Mutations in a nanobody designed against bacterial thioredoxin

The target was bacterial thioredoxin, with the sequence: MAVQHINDDEYDKLVKEGKPLVVDFWAPWCGPCRMIGPIFEEISNTLGDKVTFAKINVDENQKAASQNGVTSIPSIIFFKDGKRIDTLIGAVPKPMLEQKIKAVFAIQ

The starting nanobody, numbered sequentially rather than by an antibody scheme, was: QVQLVESGGGLVQPRGSLRLSCAASGFSVDKYFMSWYRQAPGKEREMVSTIFGAGNGTNYSDSVKGRFTISRDNAKNTVYLHMNSLKPEDTAVYYCNARRGDINPWGQGTQVTVSS

The predicted pose of the binder on its target:
């Protein structure tokens, strides 16, 4: 499954659906964000049937970042049942990110 | 060299107003999450307000919402904290912070004292 590139309205809809959701808050000028993007995409290819993967550009879409109190990027925020359940700040290696996603959503 | 210099702190009476400035050099403030944090004696440093993105997204801690306003002037490469309705509980050293991934410089701080 591909990573969805979403705006603030689409973010609101995805959170309200209540399914497992992981959102990458990023911007084009953020070097570490560009490192995380390919890793996020790769993980979505193996876990995308169990978790919705989305990314949102904070330069163009300020509401979701403001609502979540984002103070740095990249920020990867985890949602289930319409609620934020965890946050990971900063770029991390692929195995760490994948393990975090599995742990948060109890995926084996 | 990345540098942040705060100014504008001082002694102010309750319900007074103050404007803090954070002048940045070595980077452009519109390419970072620019934040004000504060630390009162014996307490942990806490986020006050953040400004980010081309659309000037902002967030505020609940304790300052409605009283403080963050803004930035890209031409002067400066971020401001406009503080209104000040309370003795706002007494702290105020720090400017810039964040972009693993880049996380801090200023030296400016003291704000609200008399009791």
């Amino acid at each position: 499954m591909a990573v969805q590139h979403i705006n603030d309205d689409e973010y609101d809809k995805l959170v309200k659906e209540g399914k497992p959701l992981v959102v990458d808050f990023w911007a084009p000028w953020c070097g570490p964000c560009r490192m995380i993007g390919p890793i996020f995409e790769e993980i979505s290819n193996t876990l995308g049937d169990k978790v919705t993967f989305a990314k949102i550009n904070v330069d163009e879409n300020q509401k979701a970042a403001s609502q979540n109190g984002v103070t740095s990027i990249p920020s990867i925020i985890f949602f289930k049942d319409g609620k934020r359940i965890d946050t990971l700040i900063g770029a991390v290696p692929k195995p760490m990110l994948e393990q975090k996603i599995k742990a948060v959503f109890a995926i084996q | 060299q990345v540098q942040l210099v705060e100014s504008g702190g001082g002694l102010v009476q309750p319900r007074g107003s103050l404007r803090l400035s954070c002048a940045a050099s070595g980077f452009s403030v519109d390419k970072y999450f620019m934040s004000w944090y504060r630390q009162a004696p014996g307490k942990e440093r806490e986020m006050v307000s953040t400004i980010f993105g081309a659309g000037n997204g902002t967030n505020y801690s609940d304790s300052v919402k409605g009283r403080f306003t963050i803004s930035r002037d890209n031409a002067k490469n400066t971020v401001y904290l406009h503080m209104n309705s000040l309370k003795p509980e706002d007494t702290a050293v105020y720090y400017c912070n810039a964040r972009r991934g693993d880049i996380n410089p801090w200023g030296q701080g400016t003291q704000v004292t609200v008399s009791s």

Nothing was tested at the bench, so all structures and changes in binding are computed predictions.

Variant 1 changed G to F at position 57, in the nanobody's CDR2, and gave a predicted loss relative to the starting design. A flexible residue with no side chain became a bulky aromatic one. Neither sequence could be placed reliably on the target, so no contact explained the result.

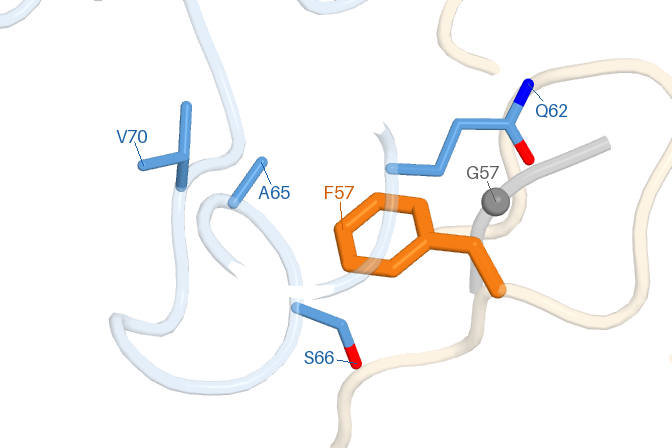
G to F at position 57, with the old residue in gray, the new side chain in orange and target residues Q62, A65, S66 and V70 in blue. Here and below, any dashes link polar atoms that lie close in one sampled model; the description keeps to bonds found in a majority of the models.

Variant 2 combined G to Q at position 57 with two CDR3 mutations, R to K at position 99 and D to G at position 102. By the model, it was less likely to bind. It added an amide, exchanged one basic residue for another and removed an acid, but its orientation was uncertain and no single mutation could be blamed.

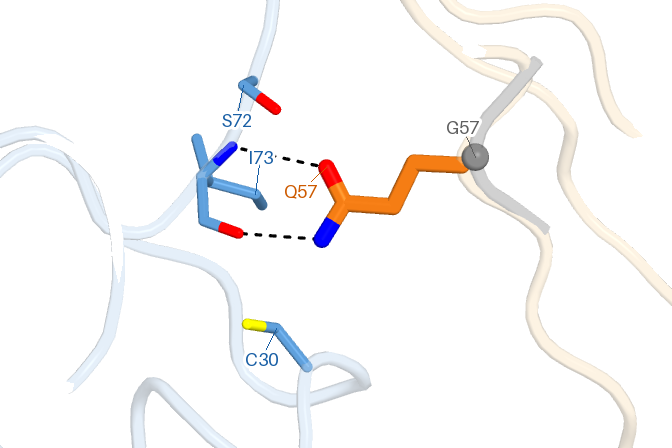
G to Q at position 57 near target C30, S72 and I73, with the earlier nanobody superimposed on the variant's pose.

In variant 3, R to L at position 100 in CDR3 led to a predicted loss. Trading a long, positively charged side chain for a branched hydrocarbon left the binding mode unresolved, with no dependable contacts to interpret.

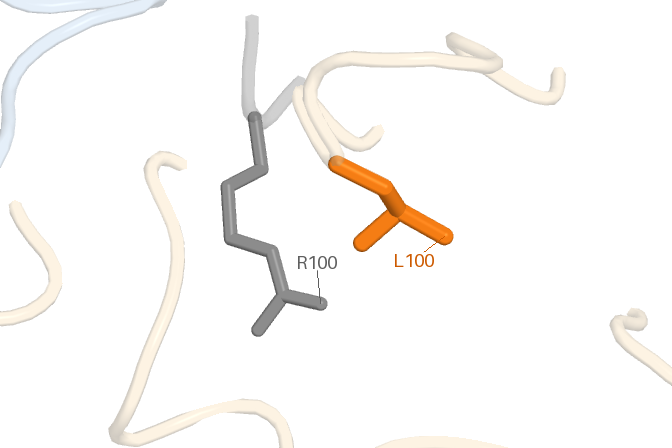
R to L at position 100, with the earlier nanobody superimposed on the variant's pose and no target residue near enough to draw.

Variant 4 carried N to R at position 59 in CDR2, and the model judged it less likely to bind. Arginine brought extra length and a positive charge, but what it faced on the target could not be established.

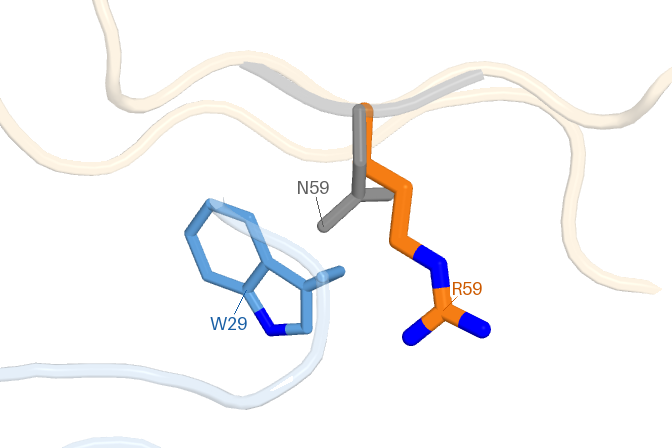
N to R at position 59 near target W29, with the earlier nanobody overlaid on the variant's pose.

Variant 5 joined F to I at position 33 in CDR1 with F to Y at position 52 and A to G at position 54 in CDR2. The result was a predicted loss. One aromatic ring was removed, another gained a hydroxyl, and the glycine allowed more backbone freedom. With no reliable complex, the cause remained open.

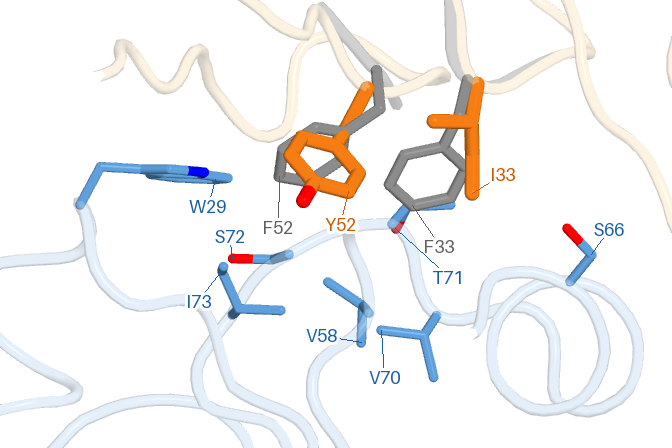
F to Y at position 52 and F to I at position 33 near target W29, V58, S66 and V70 to I73, with the earlier nanobody overlaid on the variant's pose.

With G to Y at position 101 in CDR3, variant 6 was modelled as less likely to bind. Glycine permits backbone turns that tyrosine adopts poorly, so the loop may have been constrained, although there were no trustworthy contacts to support an explanation.

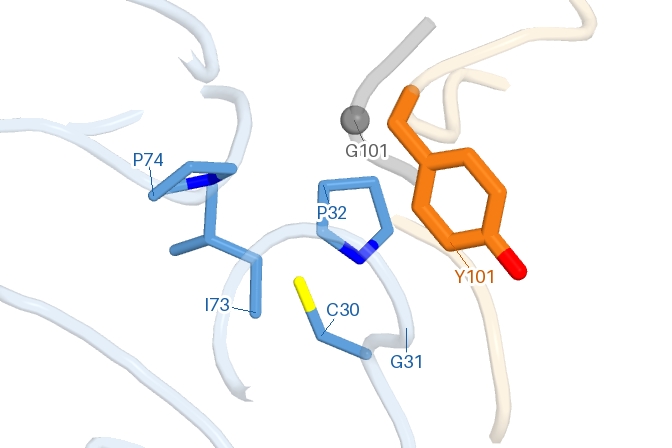
G to Y at position 101 beside target C30, G31, P32, I73 and P74.

Variant 7 introduced F to S at position 33, T to V at position 50 and F to G at position 52, for a predicted loss. CDR1 and CDR2 each gave up an aromatic ring, which plausibly reduced the surface available for packing. The placement was again uncertain, and the three effects could not be separated.

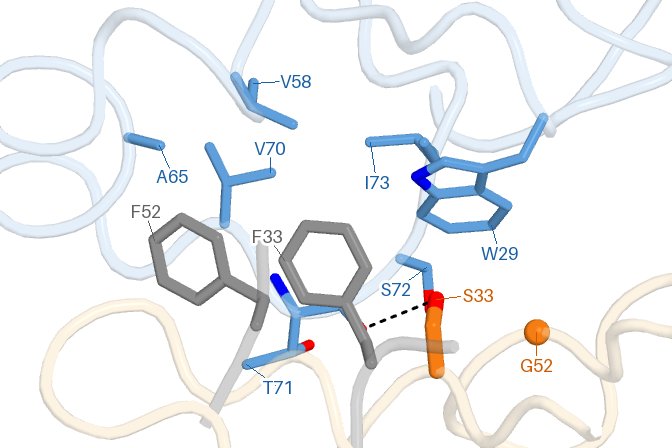
F to S at position 33 and F to G at position 52, with target W29, V58, A65 and V70 to I73.

Variant 8 made the single mutation F to M at position 33 and was less likely to bind, according to the model. Methionine kept the site hydrophobic, so the result hinted that the flat, rigid shape of the ring mattered. No well-defined interface was available to confirm this.

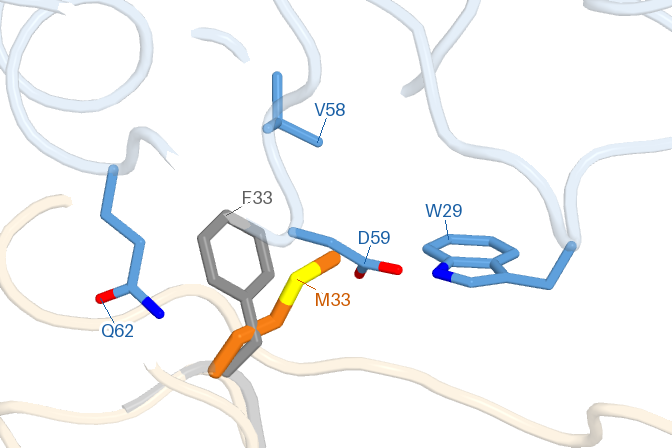
F to M at position 33 near target W29, V58, D59 and Q62, with the earlier nanobody aligned to the variant's pose.

In variant 9, G to K at position 101 produced a predicted loss. The complex stayed ill-defined, but both an aromatic and a charged residue had now fared worse than glycine, consistent with a need for small size or flexibility at this point in CDR3.

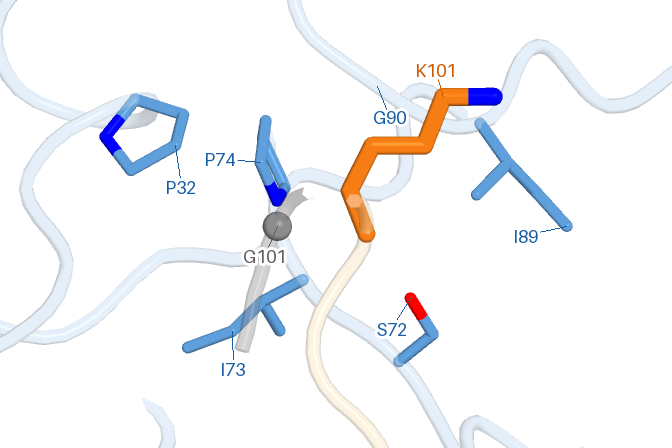
G to K at position 101 among target P32, S72, I73, P74, I89 and G90.

Variant 10 altered CDR1 through Y to R at position 32, F to T at position 33 and S to K at position 35. The model found it less likely to bind. The loop lost two aromatic rings and acquired two positive charges, and without a settled pose neither change could be tied to the outcome.

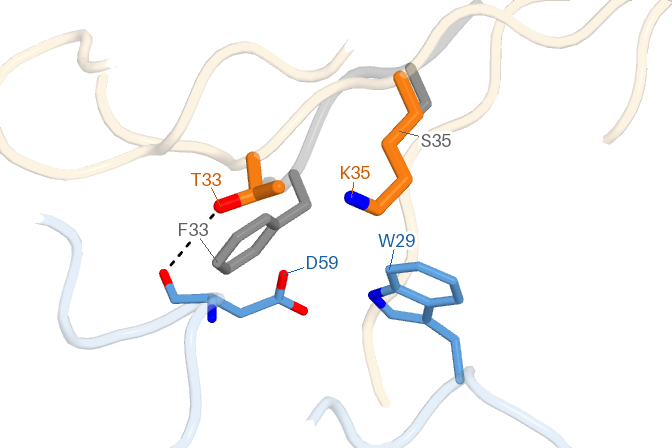
F to T at position 33 and S to K at position 35 near target W29 and D59, with the earlier nanobody aligned to the variant's pose.

Variant 11, G to Y at position 53 in CDR2, returned a predicted loss. A large ring in place of glycine might have distorted the loop, but the contacts were too uncertain to say. The starting sequence was still the working design.

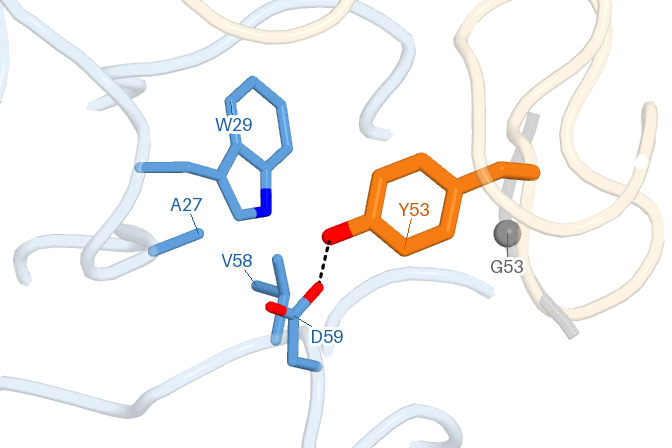
G to Y at position 53 near target A27, W29, V58 and D59, with the earlier nanobody superimposed on the variant's pose.

Variant 12 changed R to N at position 100 and gave a large predicted gain, becoming the working design. The nanobody now took up a defined position on the target, with N100 of CDR3 lying against target W29. Removing arginine's charge seemed insufficient as an explanation, since leucine had done that too and fared worse. More plausibly, the short polar amide suited the space beside the tryptophan or favored a loop shape that fitted there.

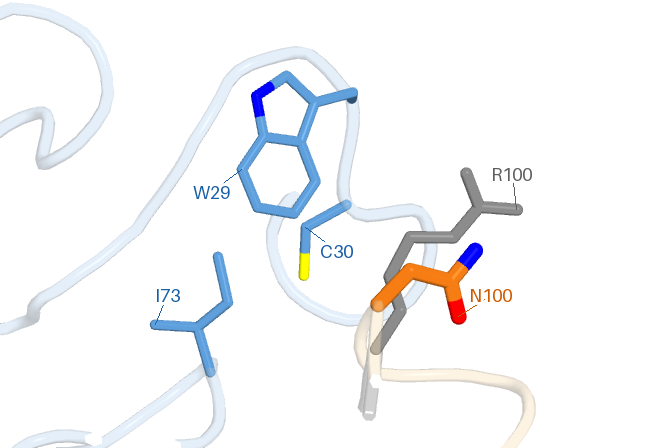
R to N at position 100 with target W29, C30 and I73.

Variant 13 applied G to F at position 57 to the new working design and was far less likely to bind, by the model. G57 had only grazed Q62 and S66 on a target helix, and with phenylalanine the defined pose disappeared. The same mutation had been unfavorable in the starting sequence, suggesting that there was little room beside this helix or that CDR2 needed glycine's flexibility.

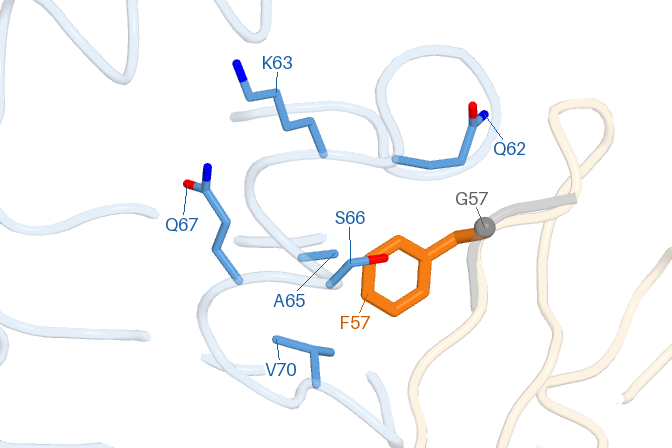
G to F at position 57 near target Q62, A65, S66 and V70, with the variant superimposed on the earlier design's pose.

In variant 14, F to Y at position 52 caused a large predicted loss. F52 had rested against target V58 and the helical residues Q62, A65 and S66, whereas the tyrosine variant could not be placed with confidence. The side chains differ only by a hydroxyl. The ring therefore probably occupied a snug, partly nonpolar site, where that group would clash or be buried without a hydrogen-bond partner.

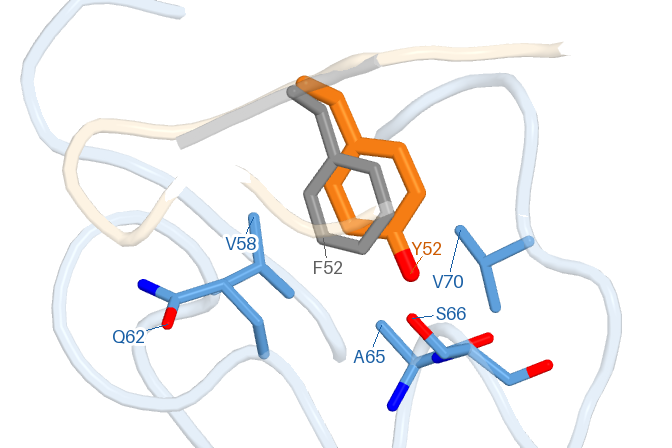
F to Y at position 52 near target V58, Q62, A65, S66 and V70, with the variant overlaid on the earlier design's pose.

Variant 15 combined F to I at position 52, R to L at position 99 and G to K at position 101. The model rated it much less likely to bind, and no reliable pose remained. In the working design, F52 had packed against target V58 and the nearby helix, R99 had brushed target T71 and S72, and G101 had made glancing contact with target C30, P32 and I73. Losing the ring or crowding CDR3 could each have contributed, but the effects were not isolated.

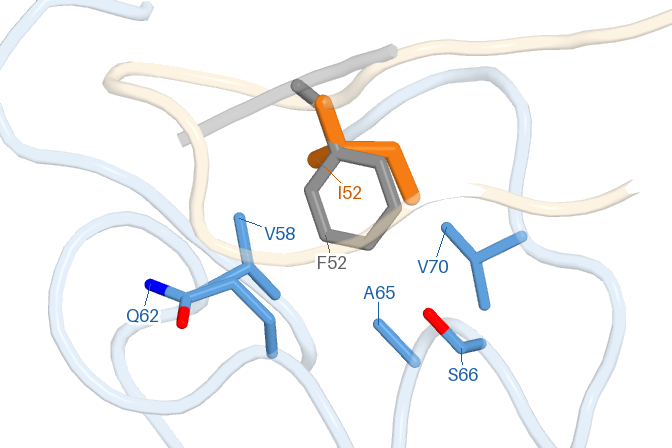
F to I at position 52 near target V58, Q62, A65, S66 and V70, with the variant aligned to the earlier design's pose.

Variant 16 carried A to R at position 54 in CDR2, a predicted gain that was kept in the working design alongside N100. Alanine had engaged target D59 only through hydrogen bonds from its backbone. Arginine retained the bond between the two backbones, packed against D59 and formed a salt bridge with it. A long, positive side chain next to an acidic loop residue was the likely source of the improvement.

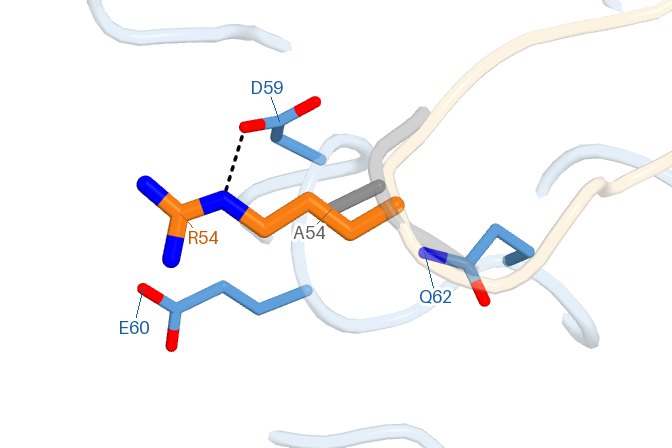
A to R at position 54 with target D59, E60 and Q62.

Variant 17 brought together Y to T at position 32, F to Y at position 52 and G to F at position 57, and the predicted loss was large. Previously, Y32 had lightly touched target W29, F52 had sat against target V58, Q62, A65 and S66, and G57 had skimmed the same helix. The variant had no dependable binding mode. Both CDR2 mutations had been strongly unfavorable alone, so little could be inferred about position 32, and the working design was unchanged.

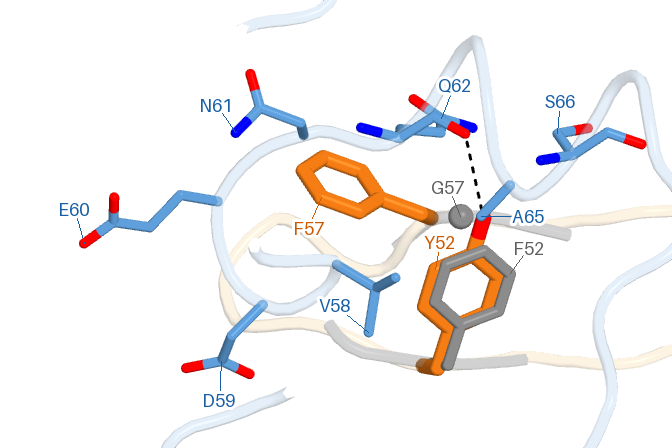
F to Y at position 52 and G to F at position 57, with target V58 to Q62, A65 and S66.

Variant 18 introduced K to L at position 31 and S to N at position 35 in CDR1, with I to D at position 103 in CDR3. It was more likely to bind, by the model, and all three mutations were kept. L31 lay against target W29 as lysine had, perhaps offering the indole ring a better nonpolar partner. S35 had made no consistent contact, whereas the longer N35 reached target T71, packing against it and hydrogen bonding to its backbone. Position 103 had no stable contact before or after.

Elsewhere in this variant, R99 settled against target S72, while packing was lost between T50 and target T71 and between F52 and target S66. The backbone of R54 gave up its hydrogen bond to the backbone of target D59 and formed a different one to the same residue. The new N35 contacts offered a plausible explanation for the gain, but no mutation could be credited individually.

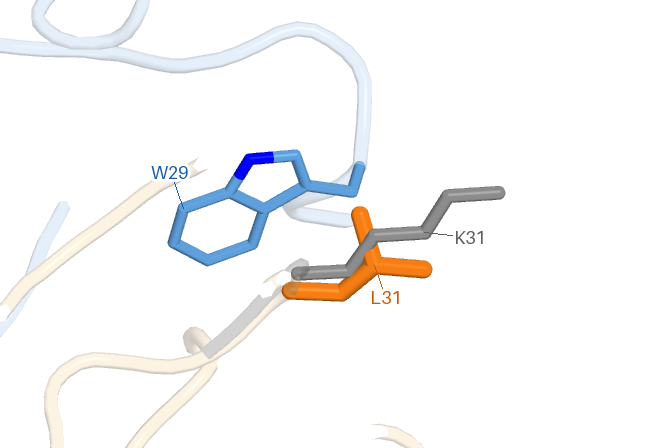
K to L at position 31 beside target W29.

The best design overall was variant 18, which differed from the start by L31, N35, R54, N100 and D103. It represented a large predicted gain over the starting nanobody, and its interface was modelled with moderate confidence.

Its sequence was: QVQLVESGGGLVQPRGSLRLSCAASGFSVDLYFMNWYRQAPGKEREMVSTIFGRGNGTNYSDSVKGRFTISRDNAKNTVYLHMNSLKPEDTAVYYCNARNGDDNPWGQGTQVTVSS

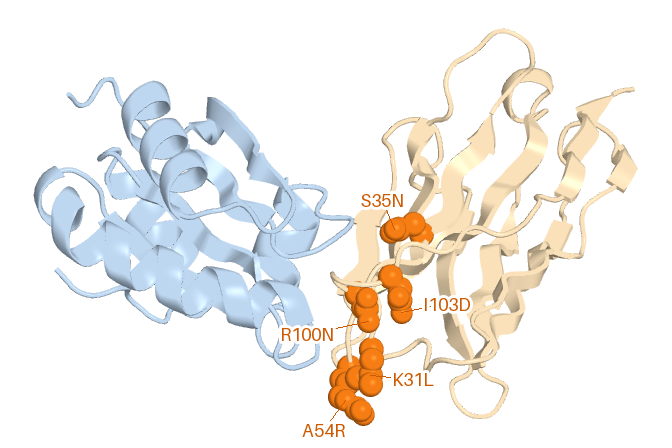
The whole final complex, with the target in pale blue, the nanobody in pale orange and side chains that differ from the start as orange spheres.

Taken together, the predictions favored a binder that covered target W29, the loop from V70 to I73, and the surface formed by V58, D59 and the helix bearing Q62, A65 and S66. Two nanobody phenylalanines supplied the broadest packing, F33 against target W29, V58 and V70 to I73, and F52 against target V58, Q62 and A65. Beside target W29, the clearest preference was for a short amide at nanobody position 100, the single change that yielded a defined pose. Arginine was favored at position 54, opposite target D59, although the salt bridge seen on its introduction was not among the final contacts. Leucine at position 31 against target W29 and asparagine at position 35 against target T71 were supported only as a group with D103. The remaining contacts came from unchanged nanobody residues: framework M47 on target T71, T58 and N59 on target S66, R99 on target S72, and D102 on target P32.

The predictions disfavored even an added hydroxyl at nanobody position 52, a bulky ring at position 57, and arginine or leucine at position 100. Every variant that replaced F33, G53, N59 or G101 also fared worse, though that evidence was weaker because it came from uncertain poses or combined mutations. On the whole, the model preferred keeping the two phenylalanines and the tested loop glycines, and matching the side chains around them to the target's tryptophan, aspartate and accessible loop backbone.